# Design review: a minibinder for methylated-DNA--protein-cysteine methyltransferase

The target was methylated-DNA--protein-cysteine methyltransferase from Corynebacterium.

Target sequence: MFRLIDSPLGPLRLQASPRGVSRVEFTAASTLQEAVGGVEEGGIEKRSADVLDAAQAQLAEYFAGQRRAFELPLDPPATTDFRAAVHAQLAEIGYGETVTYRDVAKLLGRPGATRAVGSACGANPLLIVRPCHRVLRSDGGLGGYAGGLEAKRFLLTLEEN

Starting binder: DIKKFIKIVYKKLAEILRTKDKKKRRRLAKDAMKFIEKFKKDNKDDKEAKFVAKLMIYFLKQVLKWLEKQ

The predicted pose of the binder on its target:
Amino acid sequence: MFRLIDSPLGPLRLQASPRGVSRVEFTAASTLQEAVGGVEEGGIEKRSADVLDAAQAQLAEYFAGQRRAFELPLDPPATTDFRAAVHAQLAEIGYGETVTYRDVAKLLGRPGATRAVGSACGANPLLIVRPCHRVLRSDGGLGGYAGGLEAKRFLLTLEEN
Amino acid sequence: DIKKFIKIVYKKLAEILRTKDKKKRRRLAKDAMKFIEKFKKDNKDDKEAKFVAKLMIYFLKQVLKWLEKQ
Repeated sequence: MFRLIDSPLGPLRLQASPRGVSRVEFTAASTLQEAVGGVEEGGIEKRSADVLDAAQAQLAEYFAGQRRAFELPLDPPATTDFRAAVHAQLAEIGYGETVTYRDVAKLLGRPGATRAVGSACGANPLLIVRPCHRVLRSDGGLGGYAGGLEAKRFLLTLEEN
Repeated sequence: DIKKFIKIVYKKLAEILRTKDKKKRRRLAKDAMKFIEKFKKDNKDDKEAKFVAKLMIYFLKQVLKWLEKQ
């Protein structure tokens, strides 16, 4: 099940299962968005809708500066063990804090894996909720962001309070 | 200097987003628009600066549109 919501940074596509939020991504909103979420049966559809409602409400609170941490069930797509470890480490980076790609590599016991950490951050299906925007280059540069660098700049600026 | 402009605009947008009082929010939005328009006027011969100013106006309008729905 998925939903398009507005945000201060443009449209977000939210996707959820009955188990949790599976995707948060920026989108062009003008693309084909069929009622794919309407094909699930009964109680599964309601649970997925309840997950989307919670995600939408918490994202609204986040953008309004009223929420610093998300309390959402997550059901991201399957991925490699390494990428999953990186994504779990992203969840540990606090609001208004930043770390470097090198720091993440070191925390995972792989100090030479900085490029691979960057690739894993770019593959994060849960933008904002798993805060890959909080990971910077050692020189203070932004690196990359799946939502685009202006979204990354904005999120970092929003969190400076 | 364009990077500094963008940062200031994003700080203004963040403050607008955090402001619940509608009257204060409207004043902050007018202030942000004036700031962007002044930058655009002061840099009218710079194509990059003009593009960035238009983008910041777009983000300001997106922020205000989103807040109307909350």

All structures and binding outcomes here were predicted computationally, and none was measured.

## Helix 1 and position 59

In step 1, I6H in binder helix 1 ranked lower than the starting design, which remained the current lead. I6 had only grazed target E150, and histidine grazed both E150 and R153, while binder F59 gained a contact with target L9. These small changes did not explain the loss.

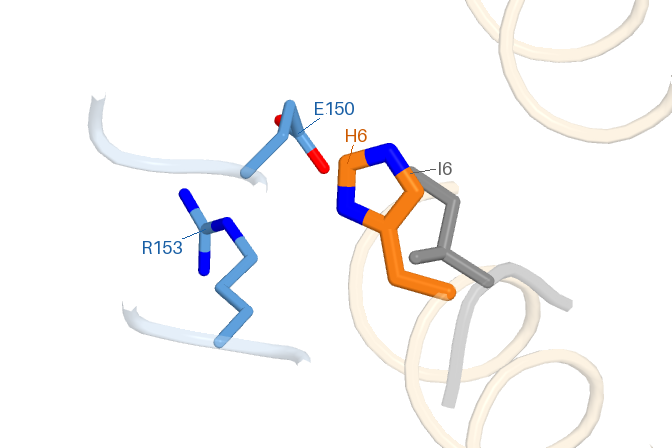
I6H near target E150 and R153, with the old side chain in gray, the new one in orange and target residues in blue. In every panel, a dashed line is a polar contact in that particular model; some don't hold up in repeat predictions, and the text doesn't count them.

Step 2, Y10H in the same helix, came out behind in the prediction. Tyrosine had hydrogen-bonded to target E150 while lying against R153, F154 and T157. The shorter histidine kept those three neighbors but lost the bond, a possible cost in this setting. Elsewhere, binder K7 traded packing for a hydrogen bond with target T157, and binder L55 and F59 met target E150 and L9, respectively.

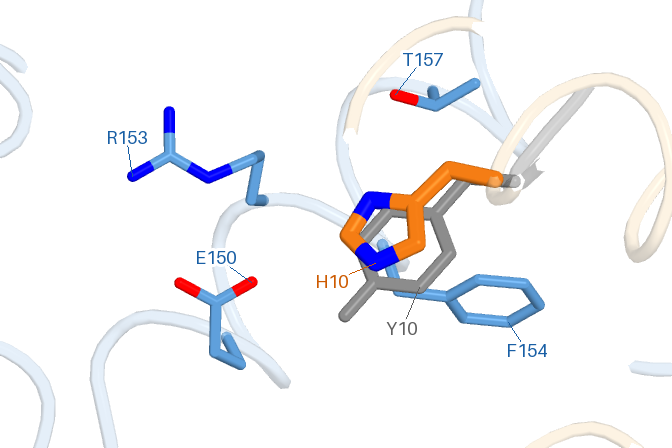
Y10H with target E150, R153, F154 and T157.

F59N, in helix 3, scored far below the current lead in step 3. F59 had no consistent target contact, yet with asparagine the binder could not be placed reliably. The contacts offered no explanation, though the large nonpolar ring may have supported the binder's own structure or shielded the interface edge.

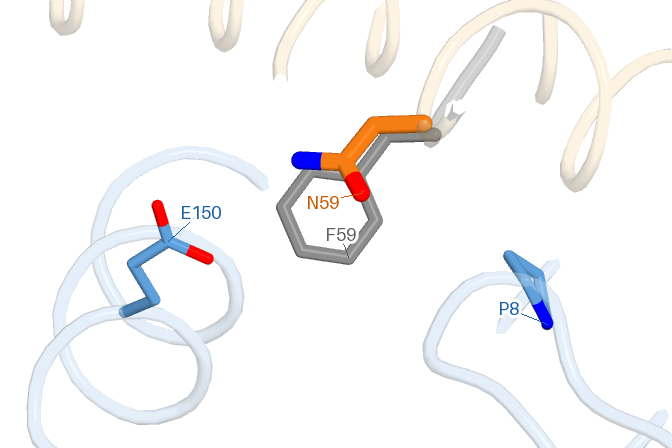
F59N near target P8 and L9.

Step 4 made the helix 1 swap L17M, and predicted affinity decreased. Leucine had rested against target P8 and F154, and methionine reached F63 as well. Binder W66, however, lost its hydrogen bond to the backbone of target D6 while gaining contact with A64. The longer side chain may have nudged this neighboring patch out of its preferred fit.

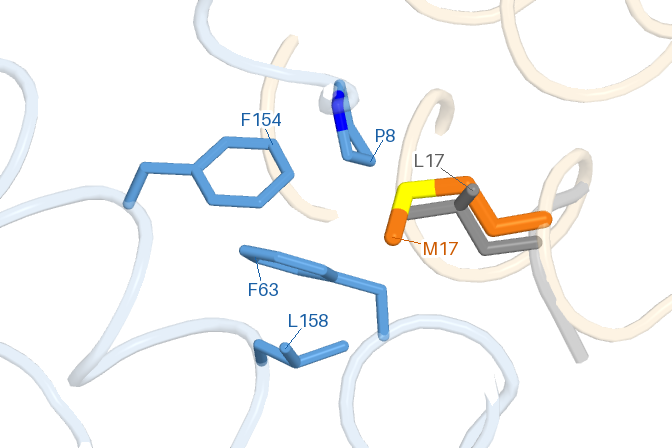
L17M among target P8, F63, F154 and L158.

In step 5, Y10D was computed to be strongly unfavorable. The ring that had covered target R153, F154 and T157 was gone, and no dependable binding mode emerged. Aspartate offers little packing surface, and its negative charge would probably be repelled by target E150, tyrosine's former hydrogen-bond partner.

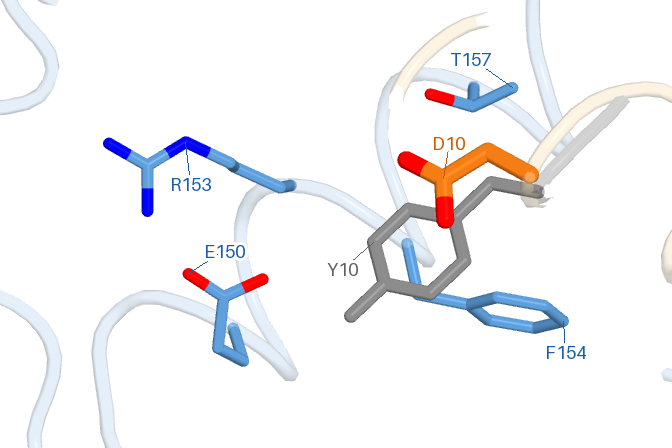
Y10D laid onto the earlier design's pose, with target E150, R153, F154 and T157.

## The end of helix 1, its loop and helix 3

R18D, in step 6, ranked far lower than the current lead. From late in helix 1, arginine had reached target G65 and N161, whereas the aspartate variant had no clear position on the target. The swap shortened the side chain, reversed its charge and introduced a poor helix former, any of which could have mattered.

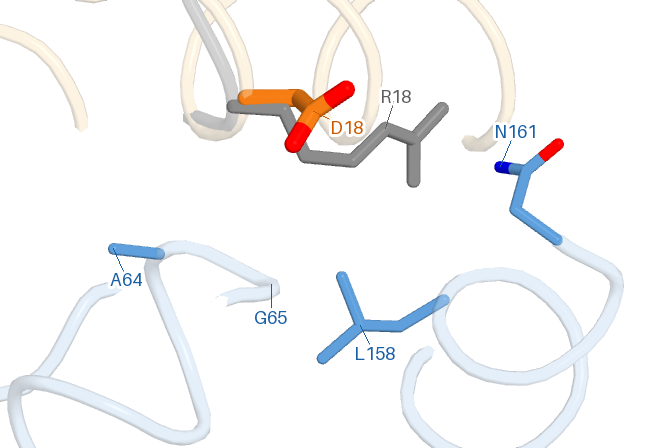
R18D overlaid on the earlier design's pose, with target A64, G65, L158 and N161.

Predicted affinity decreased sharply with L17W in step 7. Leucine had fitted against target P8 and F154, but with tryptophan the modelled complex became uncertain. Both residues are hydrophobic, so the likely problem was a rigid double ring too large for the space.

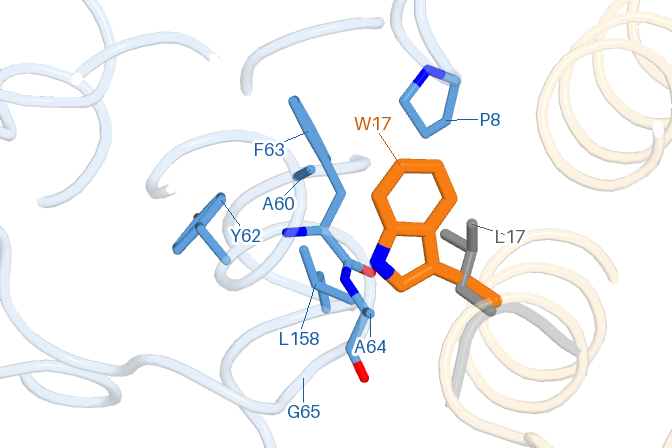
L17W laid onto the earlier design's pose, with target residues including P8, F63, A64 and L158.

Step 8 returned to helix 3 with F59Q, which came out far behind in the prediction. As with asparagine, no reliable arrangement was found, although F59 had no regular target partner to lose. Together the two swaps suggested that a neutral amide could not replace the ring's bulk or nonpolar surface.

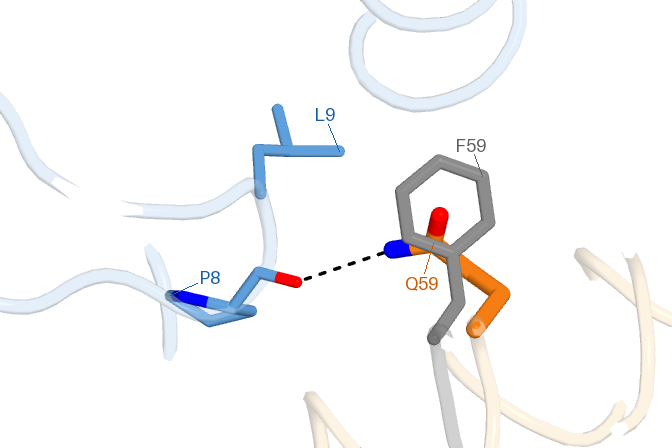
F59Q near target P8 and L9.

In step 9, K20M in the loop after helix 1 scored about level with the current lead and was not kept. Lysine had only brushed target Q66, and methionine made no lasting contact. That light touch appeared to contribute little.

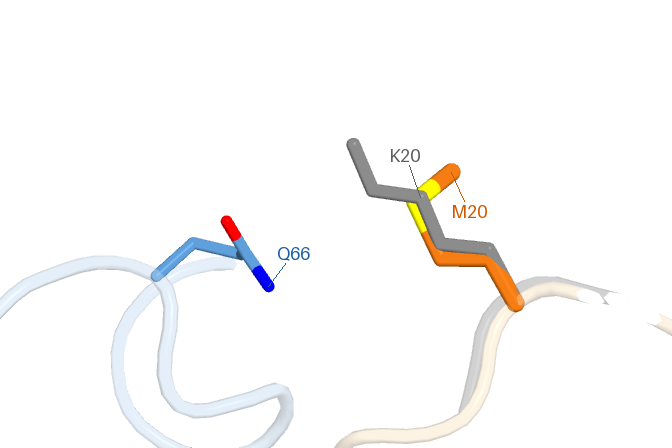
K20M near target Q66.

## Around target E150 and R153

F59R, in step 10, ranked higher than the starting design and became the current lead. Unlike the phenylalanine, arginine lay steadily against target L9 and formed a salt bridge with E150, although binder R18 lost contact with target G65. Arginine's long stem plausibly supplied nonpolar surface while its positive tip reached the acid, a combination that neither asparagine nor glutamine could offer.

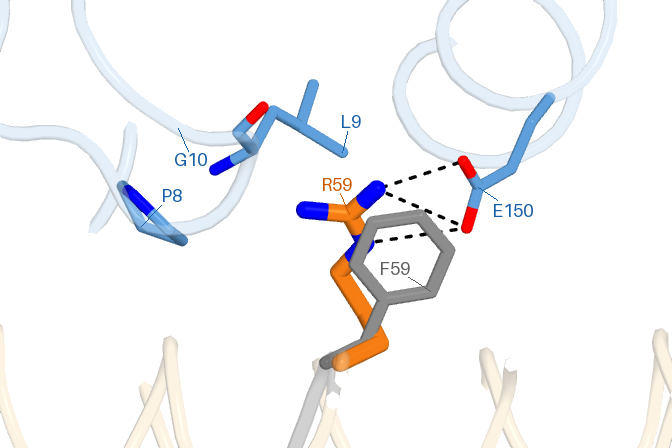
F59R with target P8, L9, G10 and E150.

Step 11 repeated Y10H, now alongside R59, and predicted affinity increased, so the current lead carried F59R/Y10H from here. This time histidine preserved tyrosine's hydrogen bond to target E150 and its contacts with R153, F154 and T157. It also packed against E150, as did binder M56.

Only position 59 distinguished this variant from the one in step 2, so the value of histidine depended on it. R59 may have held target E150 where a smaller ring fitted better than tyrosine.

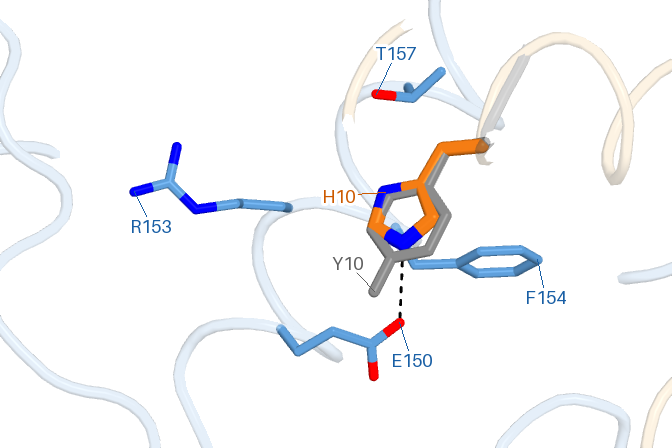
Y10H beside target E150, R153, F154 and T157.

Step 12, K3N near the start of helix 1, left the ranking essentially unchanged and was set aside. Lysine had placed a positive charge near target R153, and neutral asparagine merely skimmed that residue. Any repulsion was probably weak, since a flexible lysine at an interface edge can turn toward water.

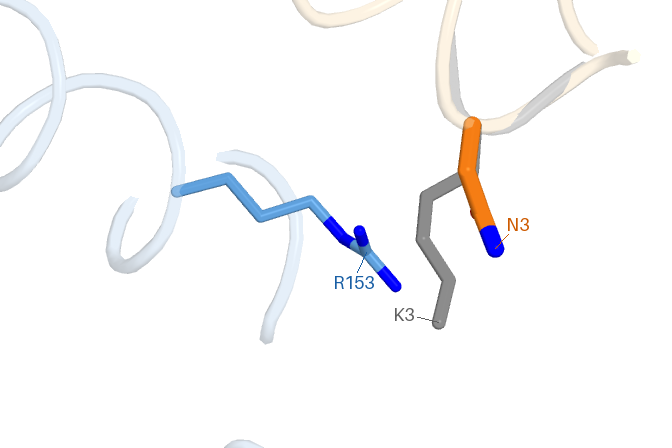
K3N near target R153.

## Helix 2 and the end of helix 3

In step 13, E37L in helix 2 was computed to be roughly neutral and was not carried forward. Neither glutamate nor leucine made regular contact with the target, consistent with a position outside the binding face.

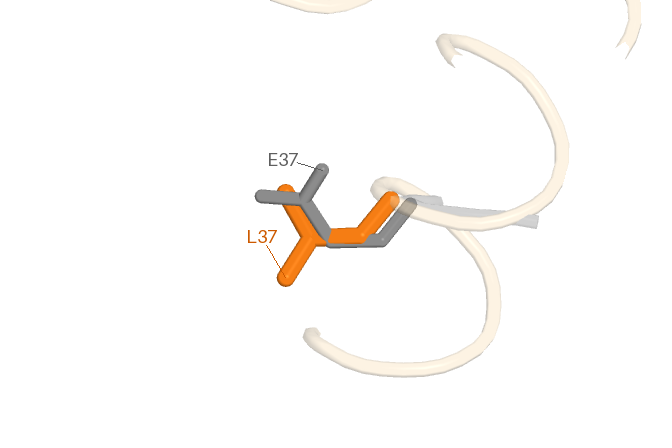
E37L, with no target residue close enough to be drawn.

K69S, at the end of helix 3, ranked about even with the current lead in step 14, and lysine stayed. Its salt bridge to target D6 disappeared, and serine put nothing steady in its place. Exposed ion pairs often gain little over contact with water, which may explain why this one was dispensable.

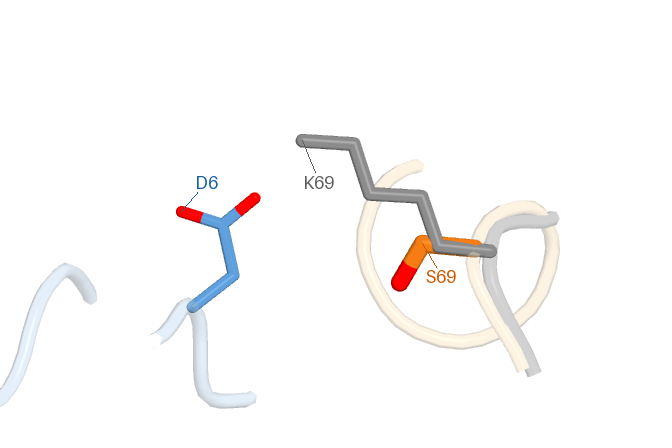
K69S near target D6.

## Around target F154, Q66 and E150

Step 15 introduced L13R in helix 1 and scored far below the current lead. Leucine had sat against target F154, and with arginine the prediction no longer settled on a trustworthy complex. Burying a charge beside that ring was probably costly, in contrast to position 59, where arginine had paired with an acid.

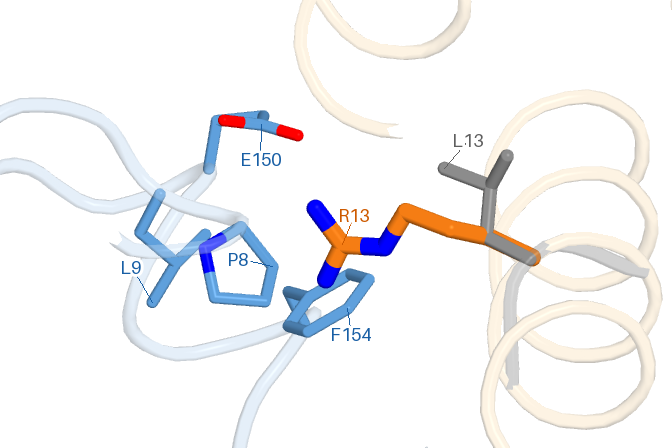
L13R laid onto the earlier design's pose, with target P8, L9, E150 and F154.

With H10A in step 16, predicted affinity decreased steeply. Histidine had engaged target E150, R153, F154 and T157, but alanine retained only T157, and binder K7 lost its own contact with that threonine. A methyl group apparently could not cover the stretch of target helix that either ring had spanned.

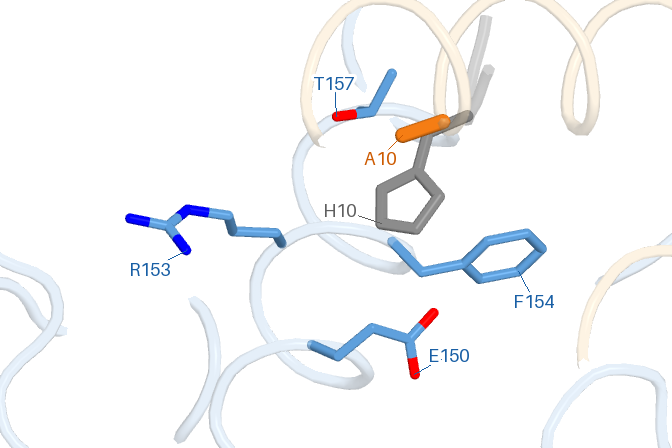
H10A with target E150, R153, F154 and T157.

The loop swap K20R, in step 17, came out about level in the prediction and was not adopted. Arginine touched target Q66 as lightly as lysine had, and binder R18 lost a hydrogen bond to the backbone of target L158 at no evident cost. Like K20M, this pointed to a tolerant position.

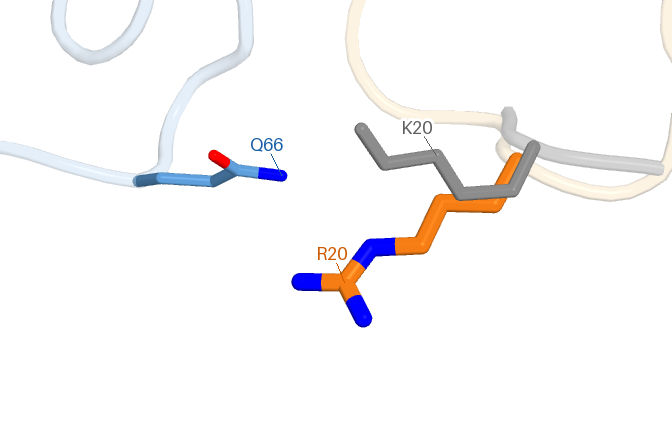
K20R near target Q66.

In step 18, M56D in helix 3 scored about the same as the current lead, which kept methionine. Aspartate gave up methionine's contact with target E150, and binder H10 lost both its hydrogen bond and its packing there. The contacts did not explain why this cost so little, and the result cautioned against crediting those interactions alone for step 11.

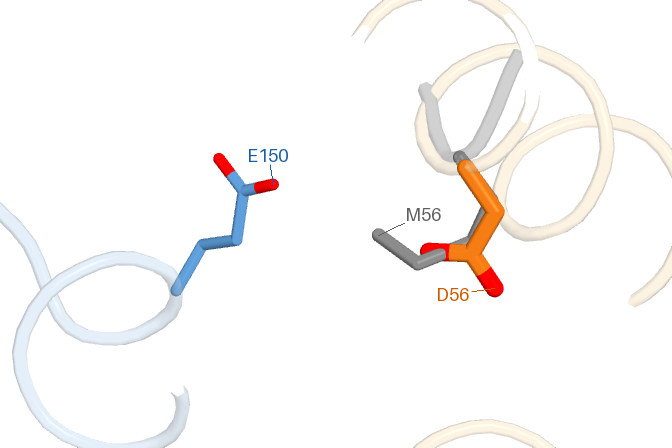
M56D near target E150.

Step 19, L17Y in helix 1, was computed to be highly unfavorable. Leucine's fit against target P8 and F154 gave way to a complex that could not be modelled with confidence. As with tryptophan, crowding was the likely cause, perhaps compounded by a hydroxyl in nonpolar surroundings.

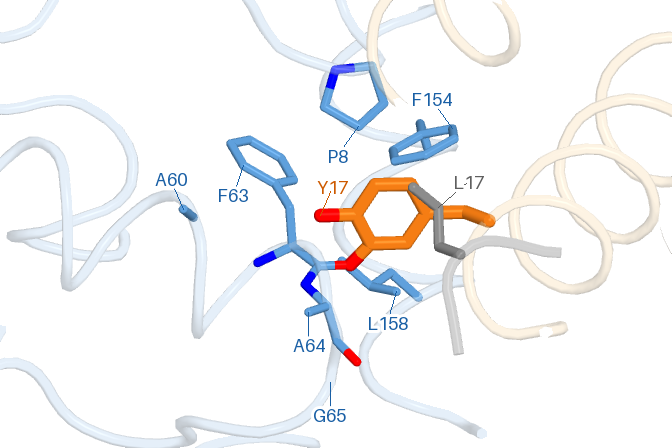
L17Y overlaid on the earlier design's pose, with target residues including P8, F63, F154 and L158.

## The interface as a whole

The best design was Y10H/F59R, which ranked far higher than the start and had a confidently predicted interface.

Final binder: DIKKFIKIVHKKLAEILRTKDKKKRRRLAKDAMKFIEKFKKDNKDDKEAKFVAKLMIYRLKQVLKWLEKQ

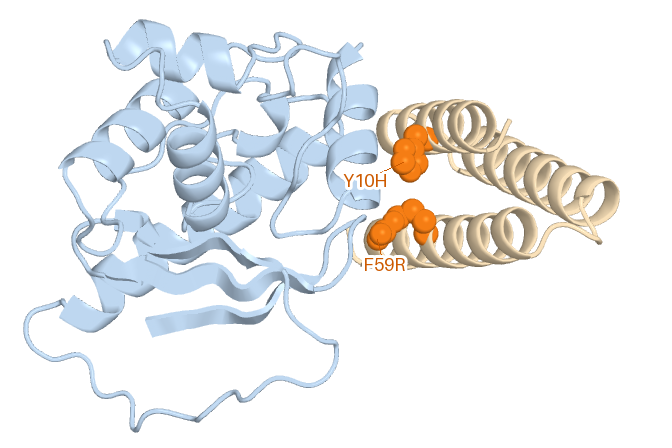
The final complex, with the target in pale blue, the binder in pale orange and the side chains changed by Y10H/F59R as orange spheres.

The predictions favored a nonpolar center on binder helix 1, with L13 against target F154, L17 against P8 and F154, and A14 against L158. Leucine suited position 17 better than every larger or longer replacement tried. Beside it, binder R18 hydrogen-bonded in the final model to target Y95 and the backbones of G65 and L158.

Around target E150, they favored arginine at binder position 59, which formed the salt bridge and also contacted target L9 and hydrogen-bonded to its backbone. Binder position 10 did best with a ring across target R153, F154 and T157: tyrosine when paired with F59, and histidine when paired with R59. Binder W66 covered target D6, S7, P8, A60 and F63, and binder K7 paired with target E160, but like A14 they were never swapped, so their importance rested on the models alone.

The swaps tried at binder positions 3, 20, 37, 56 and 69 made little difference, and histidine at 6 was unfavorable. The predictions argued most strongly against alanine or aspartate at 10, arginine at 13, bulky aromatics at 17, aspartate at 18 and neutral amides at 59.